Researcher: The target is the FAD-dependent sensor of blue light from Leeuwenhoekiella aequorea, with this sequence: MIYTLTYVSTAVNLFDNTEINSVLNAVKEQNKVLNISGFLVYKEGTYLQLLEGDKEVVSKLYEKIRSDERHKNVLTLQQSQVSQRVFDDYESGFLVPNNTNLIFDLNSYLKYLRLLEDKEVNQIITIVESIYSKM

The starting binder is a nanobody: QVQLVESGGGLVQPGGSLRLSCAASGFLLSTARLYWVRQAPGKGPEWLSHMGSGDGSTKYTDSVKGRFTISRDNAKNTLYLQMNSLKPDDTAVYYCVASFIFAPGLDYWGQGTQVTVSS

Structure prediction before any mutation:
Amino acid sequence: MIYTLTYVSTAVNLFDNTEINSVLNAVKEQNKVLNISGFLVYKEGTYLQLLEGDKEVVSKLYEKIRSDERHKNVLTLQQSQVSQRVFDDYESGFLVPNNTNLIFDLNSYLKYLRLLEDKEVNQIITIVESIYSKM
Amino acid sequence: QVQLVESGGGLVQPGGSLRLSCAASGFLLSTARLYWVRQAPGKGPEWLSHMGSGDGSTKYTDSVKGRFTISRDNAKNTLYLQMNSLKPDDTAVYYCVASFIFAPGLDYWGQGTQVTVSS
Repeated sequence: MIYTLTYVSTAVNLFDNTEINSVLNAVKEQNKVLNISGFLVYKEGTYLQLLEGDKEVVSKLYEKIRSDERHKNVLTLQQSQVSQRVFDDYESGFLVPNNTNLIFDLNSYLKYLRLLEDKEVNQIITIVESIYSKM
Repeated sequence: QVQLVESGGGLVQPGGSLRLSCAASGFLLSTARLYWVRQAPGKGPEWLSHMGSGDGSTKYTDSVKGRFTISRDNAKNTLYLQMNSLKPDDTAVYYCVASFIFAPGLDYWGQGTQVTVSS
């Protein structure tokens, strides 16, 4: 069983594109070590992150993330267990939506995932899409 | 890739001063929480000081408060530790450490610089 968790938060410090890429790369390196898949999207002071992995690993990571003073207004959007990973690749790819250096096209990937026709996956995707569209 | 390289260590007399440098590459120092940590022979690591990301707020452990000052130069992407009134007990390998938001389980360490305070 795979634990999946999605949250949104407000950055305390606004970052430009160069600064946020550094943060995204460090997060990608950690999540590979922890066998965590998902994504982190940043736009104009808002973070949206999905974490998938072992329940204990993800839960411990999220406890530390929630208490970190470098962001605020952390809101858990969903948490559930699924039979398999939704985001099973990756380099734990992350989006920076407002430039030509996008590493990962979240919208296209979400459309691909809907083709798998998994009820649990589709519920998660619906939540992600509703938040991402407001960003 | 995240890399941290310390320098500025050496041999100094008690009461002397040193300034350690930590050159960062692969990330901007302003995006990380930054620490100075030392490890004396046969002892565990001692976390001396840290600087918050963004605002640069600082904290110090009691053993170095008032004697050591952490600072950074964002233009040079370099962290500093100014060490004054050095004592033999300050003899150790000194490391800089970076911690990122969302990645609290994976600290990035430099290779360390030796500081020796001899009477």

How does it sit on the target?

Modeller: The structures and binding effects, however believable, are all computed rather than measured. Numbering runs sequentially along each chain, without an antibody scheme.

CDR3 supplies much of the interface. Its F102 nestles among target V27, L40, Y47 and I65, while its F100, I101, A103 and P104 cover the surrounding surface. In CDR1, binder L28 and T31 lie against the target helix carrying E19, and binder R33 forms a salt bridge with E69 in a target loop.

Researcher: The first round is T31S in CDR1. The threonine touches target F15, E19 and V23. What does removing its methyl group do?

Modeller: T31S comes out ahead in the prediction and becomes the incumbent, the design to beat. Serine keeps only target E19, but binder F100 now reaches target V23, and binder F102 reaches target H71. A smaller side chain may let the nanobody settle more comfortably against the helix.

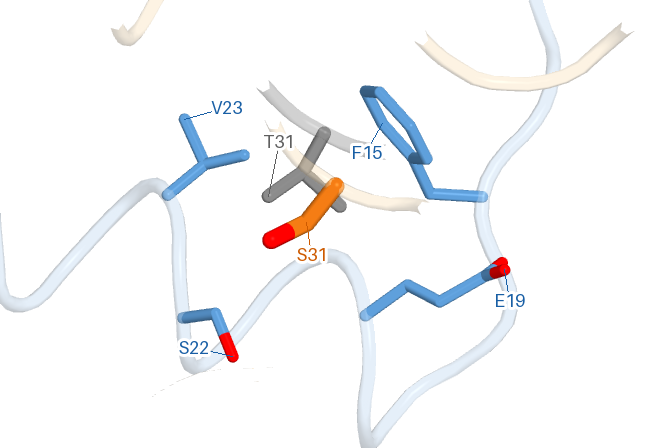
T31S beside target F15, E19, S22 and V23, with the old side chain gray, the new one orange and target residues blue. In every panel, a dashed line is a polar contact in that particular model; a bond that most other predictions lack is treated as absent in the text.

Researcher: Next is R33Y in CDR1. The arginine pairs with target E69, but also rests against the like-charged target R70.

Modeller: Predicted binding is reduced, so R33 stays. Tyrosine still leans on target R70, but the salt bridge is gone. That attraction probably outweighs any relief from removing a positive charge near another.

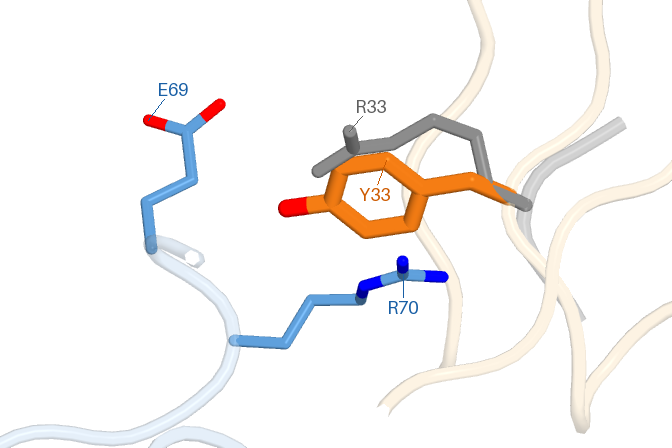
R33Y with target E69 and R70.

Researcher: What about S53I in CDR2, where the serine has a backbone hydrogen bond with target N13?

Modeller: It is strongly disfavored by the calculation, and serine is retained. No reliable placement emerges for this variant, so there are no new contacts to interpret. A bulky, branched side chain might not fit the loop, but that is conjecture.

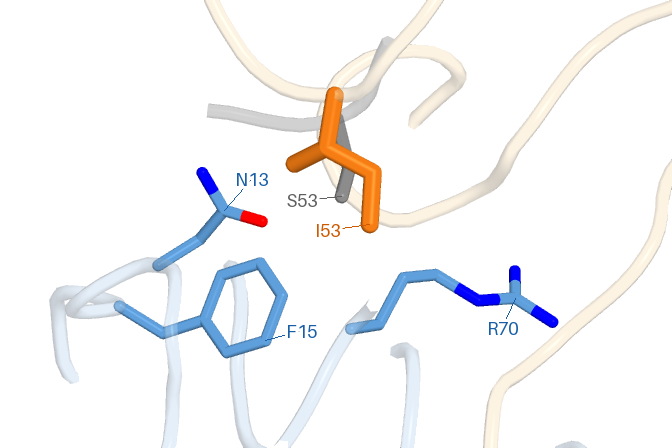
S53I with target N13, F15 and R70.

Researcher: In CDR3, S99 has a backbone hydrogen bond with target R70. How does S99N fare?

Modeller: It is predicted to strengthen binding, and joins T31S in the incumbent. Asparagine preserves the backbone bond and adds a side-chain hydrogen bond to target R70. Its longer reach and amide oxygen plausibly suit the arginine's hydrogen-bond donors.

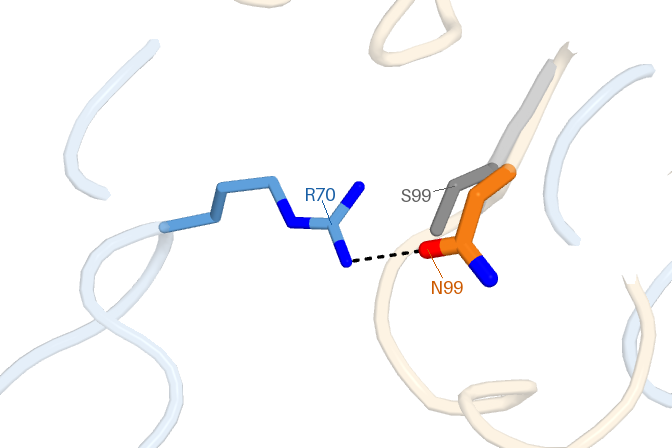
S99N beside target R70.

Researcher: Binder S31 now touches only target E19. What happens with S31R, which puts a positive charge there?

Modeller: It falls far behind the incumbent in the prediction and is dropped. Arginine does form a salt bridge with target E19 and touches target F15, and binder R33 gains a bridge to target D68. However, binder L28 loses its hold on target T18 and S22, and binder S30 loses its hydrogen bond to target E19. The bulk seems to dislodge neighboring parts of CDR1.

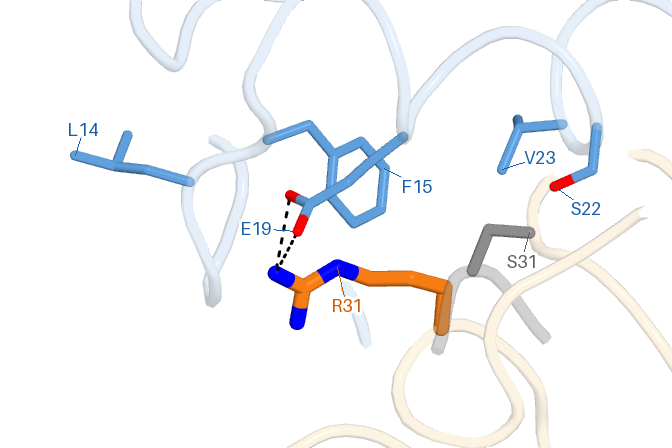
S31R among target L14, F15, E19, S22 and V23.

Researcher: And R33F, again replacing the arginine that contacts target E69 and R70?

Modeller: It is inferior by the score, leaving the incumbent as it is. Like tyrosine, phenylalanine lies against target R70 without pairing with target E69. Both results suggest that an aromatic ring cannot make up for the missing charge.

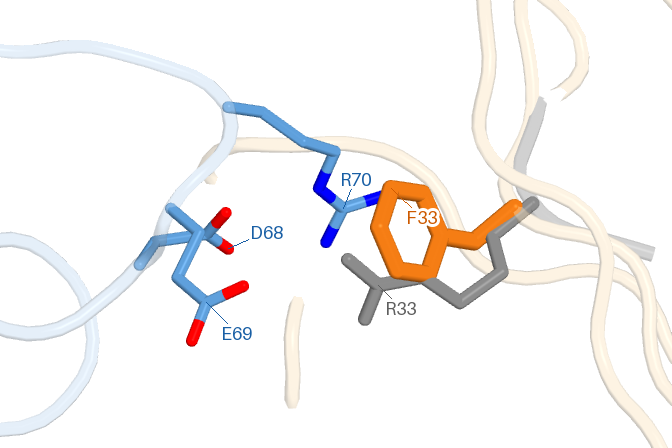
R33F with target D68, E69 and R70.

Researcher: F100 in CDR3 lies across target S22, V23 and A26. How does F100I compare?

Modeller: Predicted binding is sharply reduced, so F100 remains. Isoleucine touches target V23 and A26 but misses S22, and binder A103 loses target V27. Being hydrophobic is apparently not enough here: the broad ring may both cover the helix and position the rest of the loop.

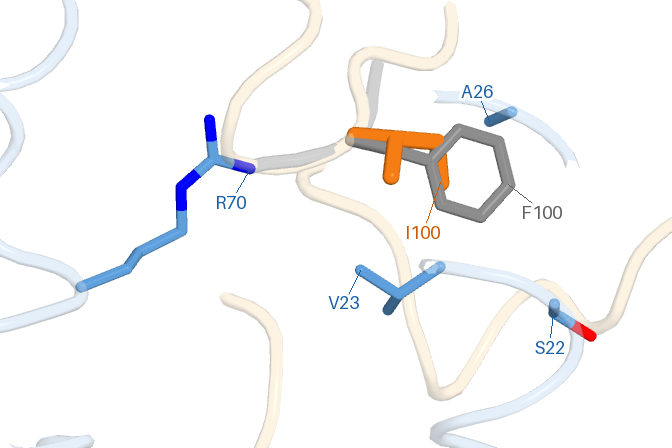
F100I with target S22, V23, A26 and R70.

Researcher: Further along CDR3, A103 touches target V27 and Q30. What does A103F give?

Modeller: The calculation disfavors it, and alanine stays. The ring extends to target N31, L34 and L61, and some contacts appear elsewhere. Meanwhile binder F102 loses its backbone hydrogen bond with target Q30, binder P104 leaves target L61, and binder F100 leaves target S22. The ring likely makes room for itself at the expense of the existing fit.

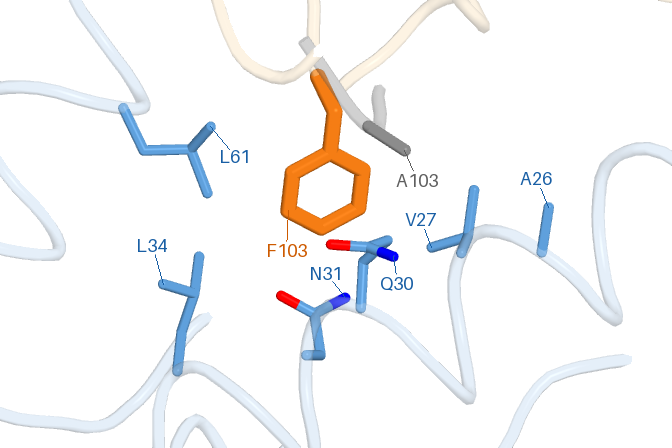
A103F among target V27, Q30, N31, L34 and L61.

Researcher: This round is S31E, exchanging the CDR1 serine next to target E19 for an acid.

Modeller: It is far inferior by the score and is discarded. Glutamate hydrogen-bonds to target S22 but sits against the like-charged target E19. Despite gains elsewhere, binder L28 and S30 lose the same contacts as with arginine. Since opposite charges cause similar disruption, size is the likelier shared cause, with repulsion perhaps adding to it here.

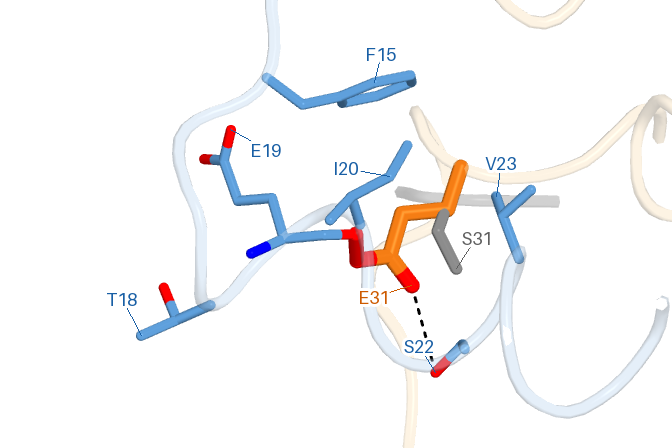
S31E with target F15, T18, E19, S22 and V23.

Researcher: L28 in CDR1 rests on target T18 and E19, with a backbone hydrogen bond to target S22. What about L28I?

Modeller: Predicted binding is improved, and the incumbent becomes L28I+T31S+S99N. Isoleucine has the same partners, so the contacts don't explain the gain. Branching nearer the backbone might steady the loop.

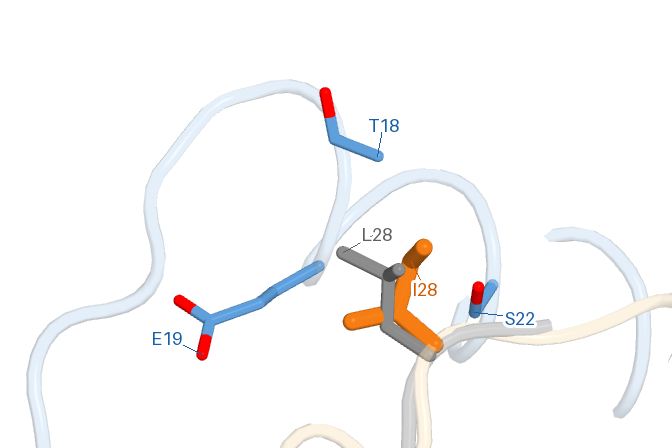
L28I beside target T18, E19 and S22.

Researcher: Nearby, binder S30 hydrogen-bonds to target E19. How does S30R do?

Modeller: Predicted binding is essentially unchanged, so the incumbent keeps serine. Arginine forms a salt bridge with target E19, touches target F15 and hydrogen-bonds to the backbone of target L14. Binder D55 also gains a backbone bond with target N13. The cost of immobilizing a long, charged side chain and stripping away its water may cancel these gains.

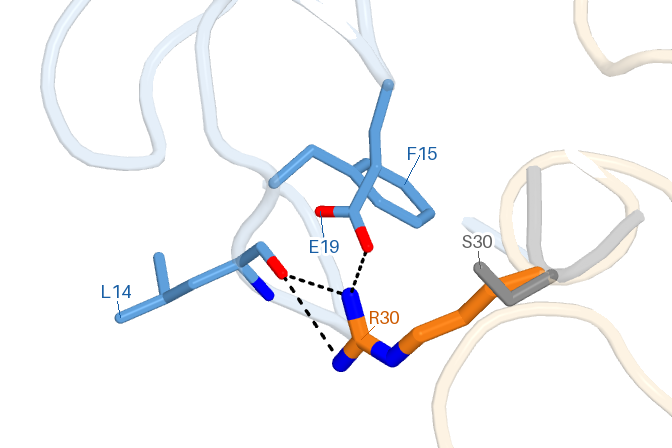
S30R with target L14, F15 and E19.

Researcher: S31T would restore the starting residue where serine touches target E19. What happens in this background?

Modeller: It comes out behind in the prediction, and S31 is kept. Threonine regains target F15 and binder S53 adds a hydrogen bond to target N13, but binder S30 loses its bond to target E19. In line with the first round, even an extra methyl group appears to crowd this spot.

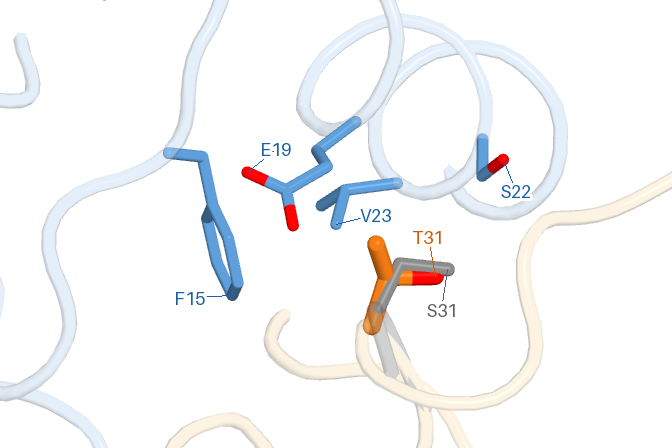
S31T beside target F15, E19, S22 and V23.

Researcher: And S31I, putting a hydrocarbon side chain at that same contact with target E19?

Modeller: That mutation is predicted to weaken binding greatly and is not carried forward. Isoleucine spreads over target F15, E19, S22 and V23, while binder F100 loses the latter two and binder F102 loses its backbone bond with target Q30. It seems to take space that CDR3 uses better.

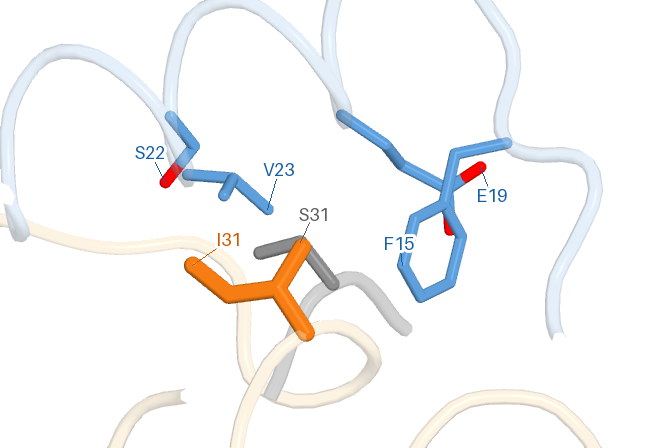
S31I among target F15, E19, S22 and V23.

Researcher: What does S30P do to the CDR1 position that hydrogen-bonds to target E19?

Modeller: The calculation heavily disfavors it, so serine stays. Proline only grazes target F15 and E19, and binder S31 loses contact with that glutamate too. Proline cannot donate a hydrogen bond, as serine and arginine can, and its ring probably distorts the loop.

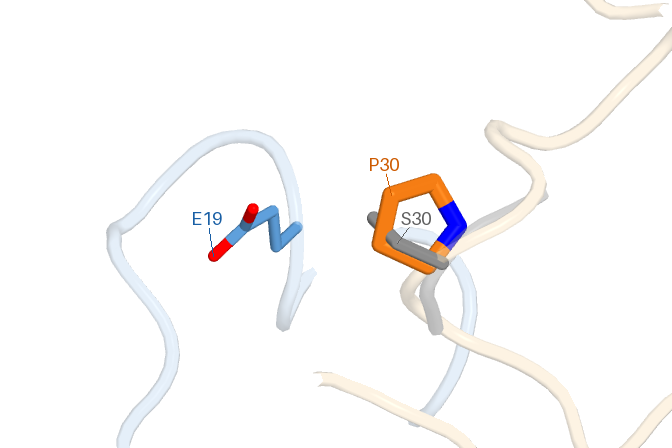
S30P beside target E19.

Researcher: In CDR3, I101 lies against target R70 and H71. How does I101P fare?

Modeller: It comes out far behind in the prediction, and the incumbent stands. Proline touches target V23 and R70 but gives up H71, and binder F102 loses target V27. A shorter side chain and constrained backbone may shift the neighboring ring in its pocket.

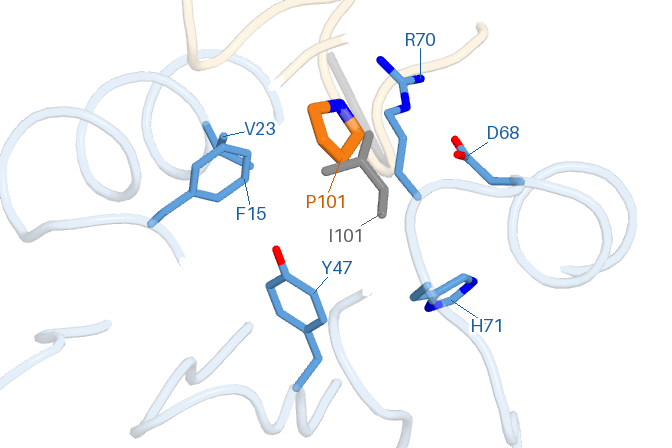
I101P with target V23, R70, H71 and nearby residues.

Researcher: Which design is best overall?

Modeller: L28I+T31S+S99N, which is far superior to the start by the score and has a confidently predicted interface. Its sequence is: QVQLVESGGGLVQPGGSLRLSCAASGFILSSARLYWVRQAPGKGPEWLSHMGSGDGSTKYTDSVKGRFTISRDNAKNTLYLQMNSLKPDDTAVYYCVANFIFAPGLDYWGQGTQVTVSS

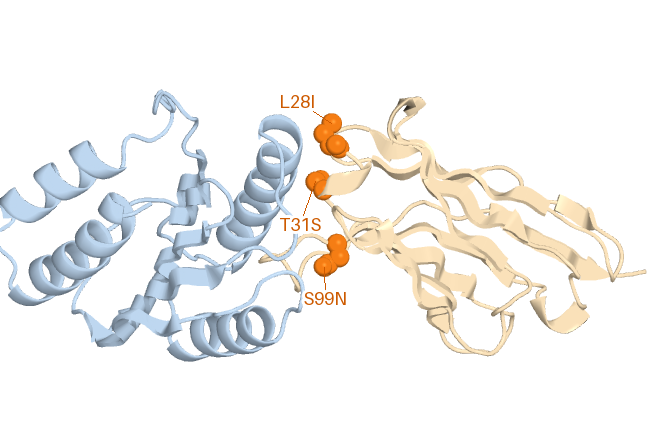
The whole final complex, with the target pale blue, the binder pale orange and the side chains of L28I+T31S+S99N as orange spheres.

Researcher: So what does this target want from a binder?

Modeller: The predictions favor a closely fitted, hydrophobic CDR3, with a broad ring at 100 across target S22, V23 and A26, isoleucine at 101 against target R70 and H71, and a small residue at 103. Binder F102 fills the modelled pocket lined by target Y7, V27, L40, Y47, I65 and H71, although no round tests it directly.

At the target's loops they favor polar partners: a positive charge at binder 33 for target E69, an amide at binder 99 for target R70, and serine retained at binder 53 by target N13. Around target E19, they prefer a CDR1 with isoleucine at 28, a hydrogen-bond donor at 30 and a small serine at 31.

They disfavor added bulk at binder 31 and 103, aromatics at 33, isoleucine at 53 or 100, and proline at 30 or 101. On this surface, a side chain that gains contacts while displacing its neighbors tends to reduce predicted binding.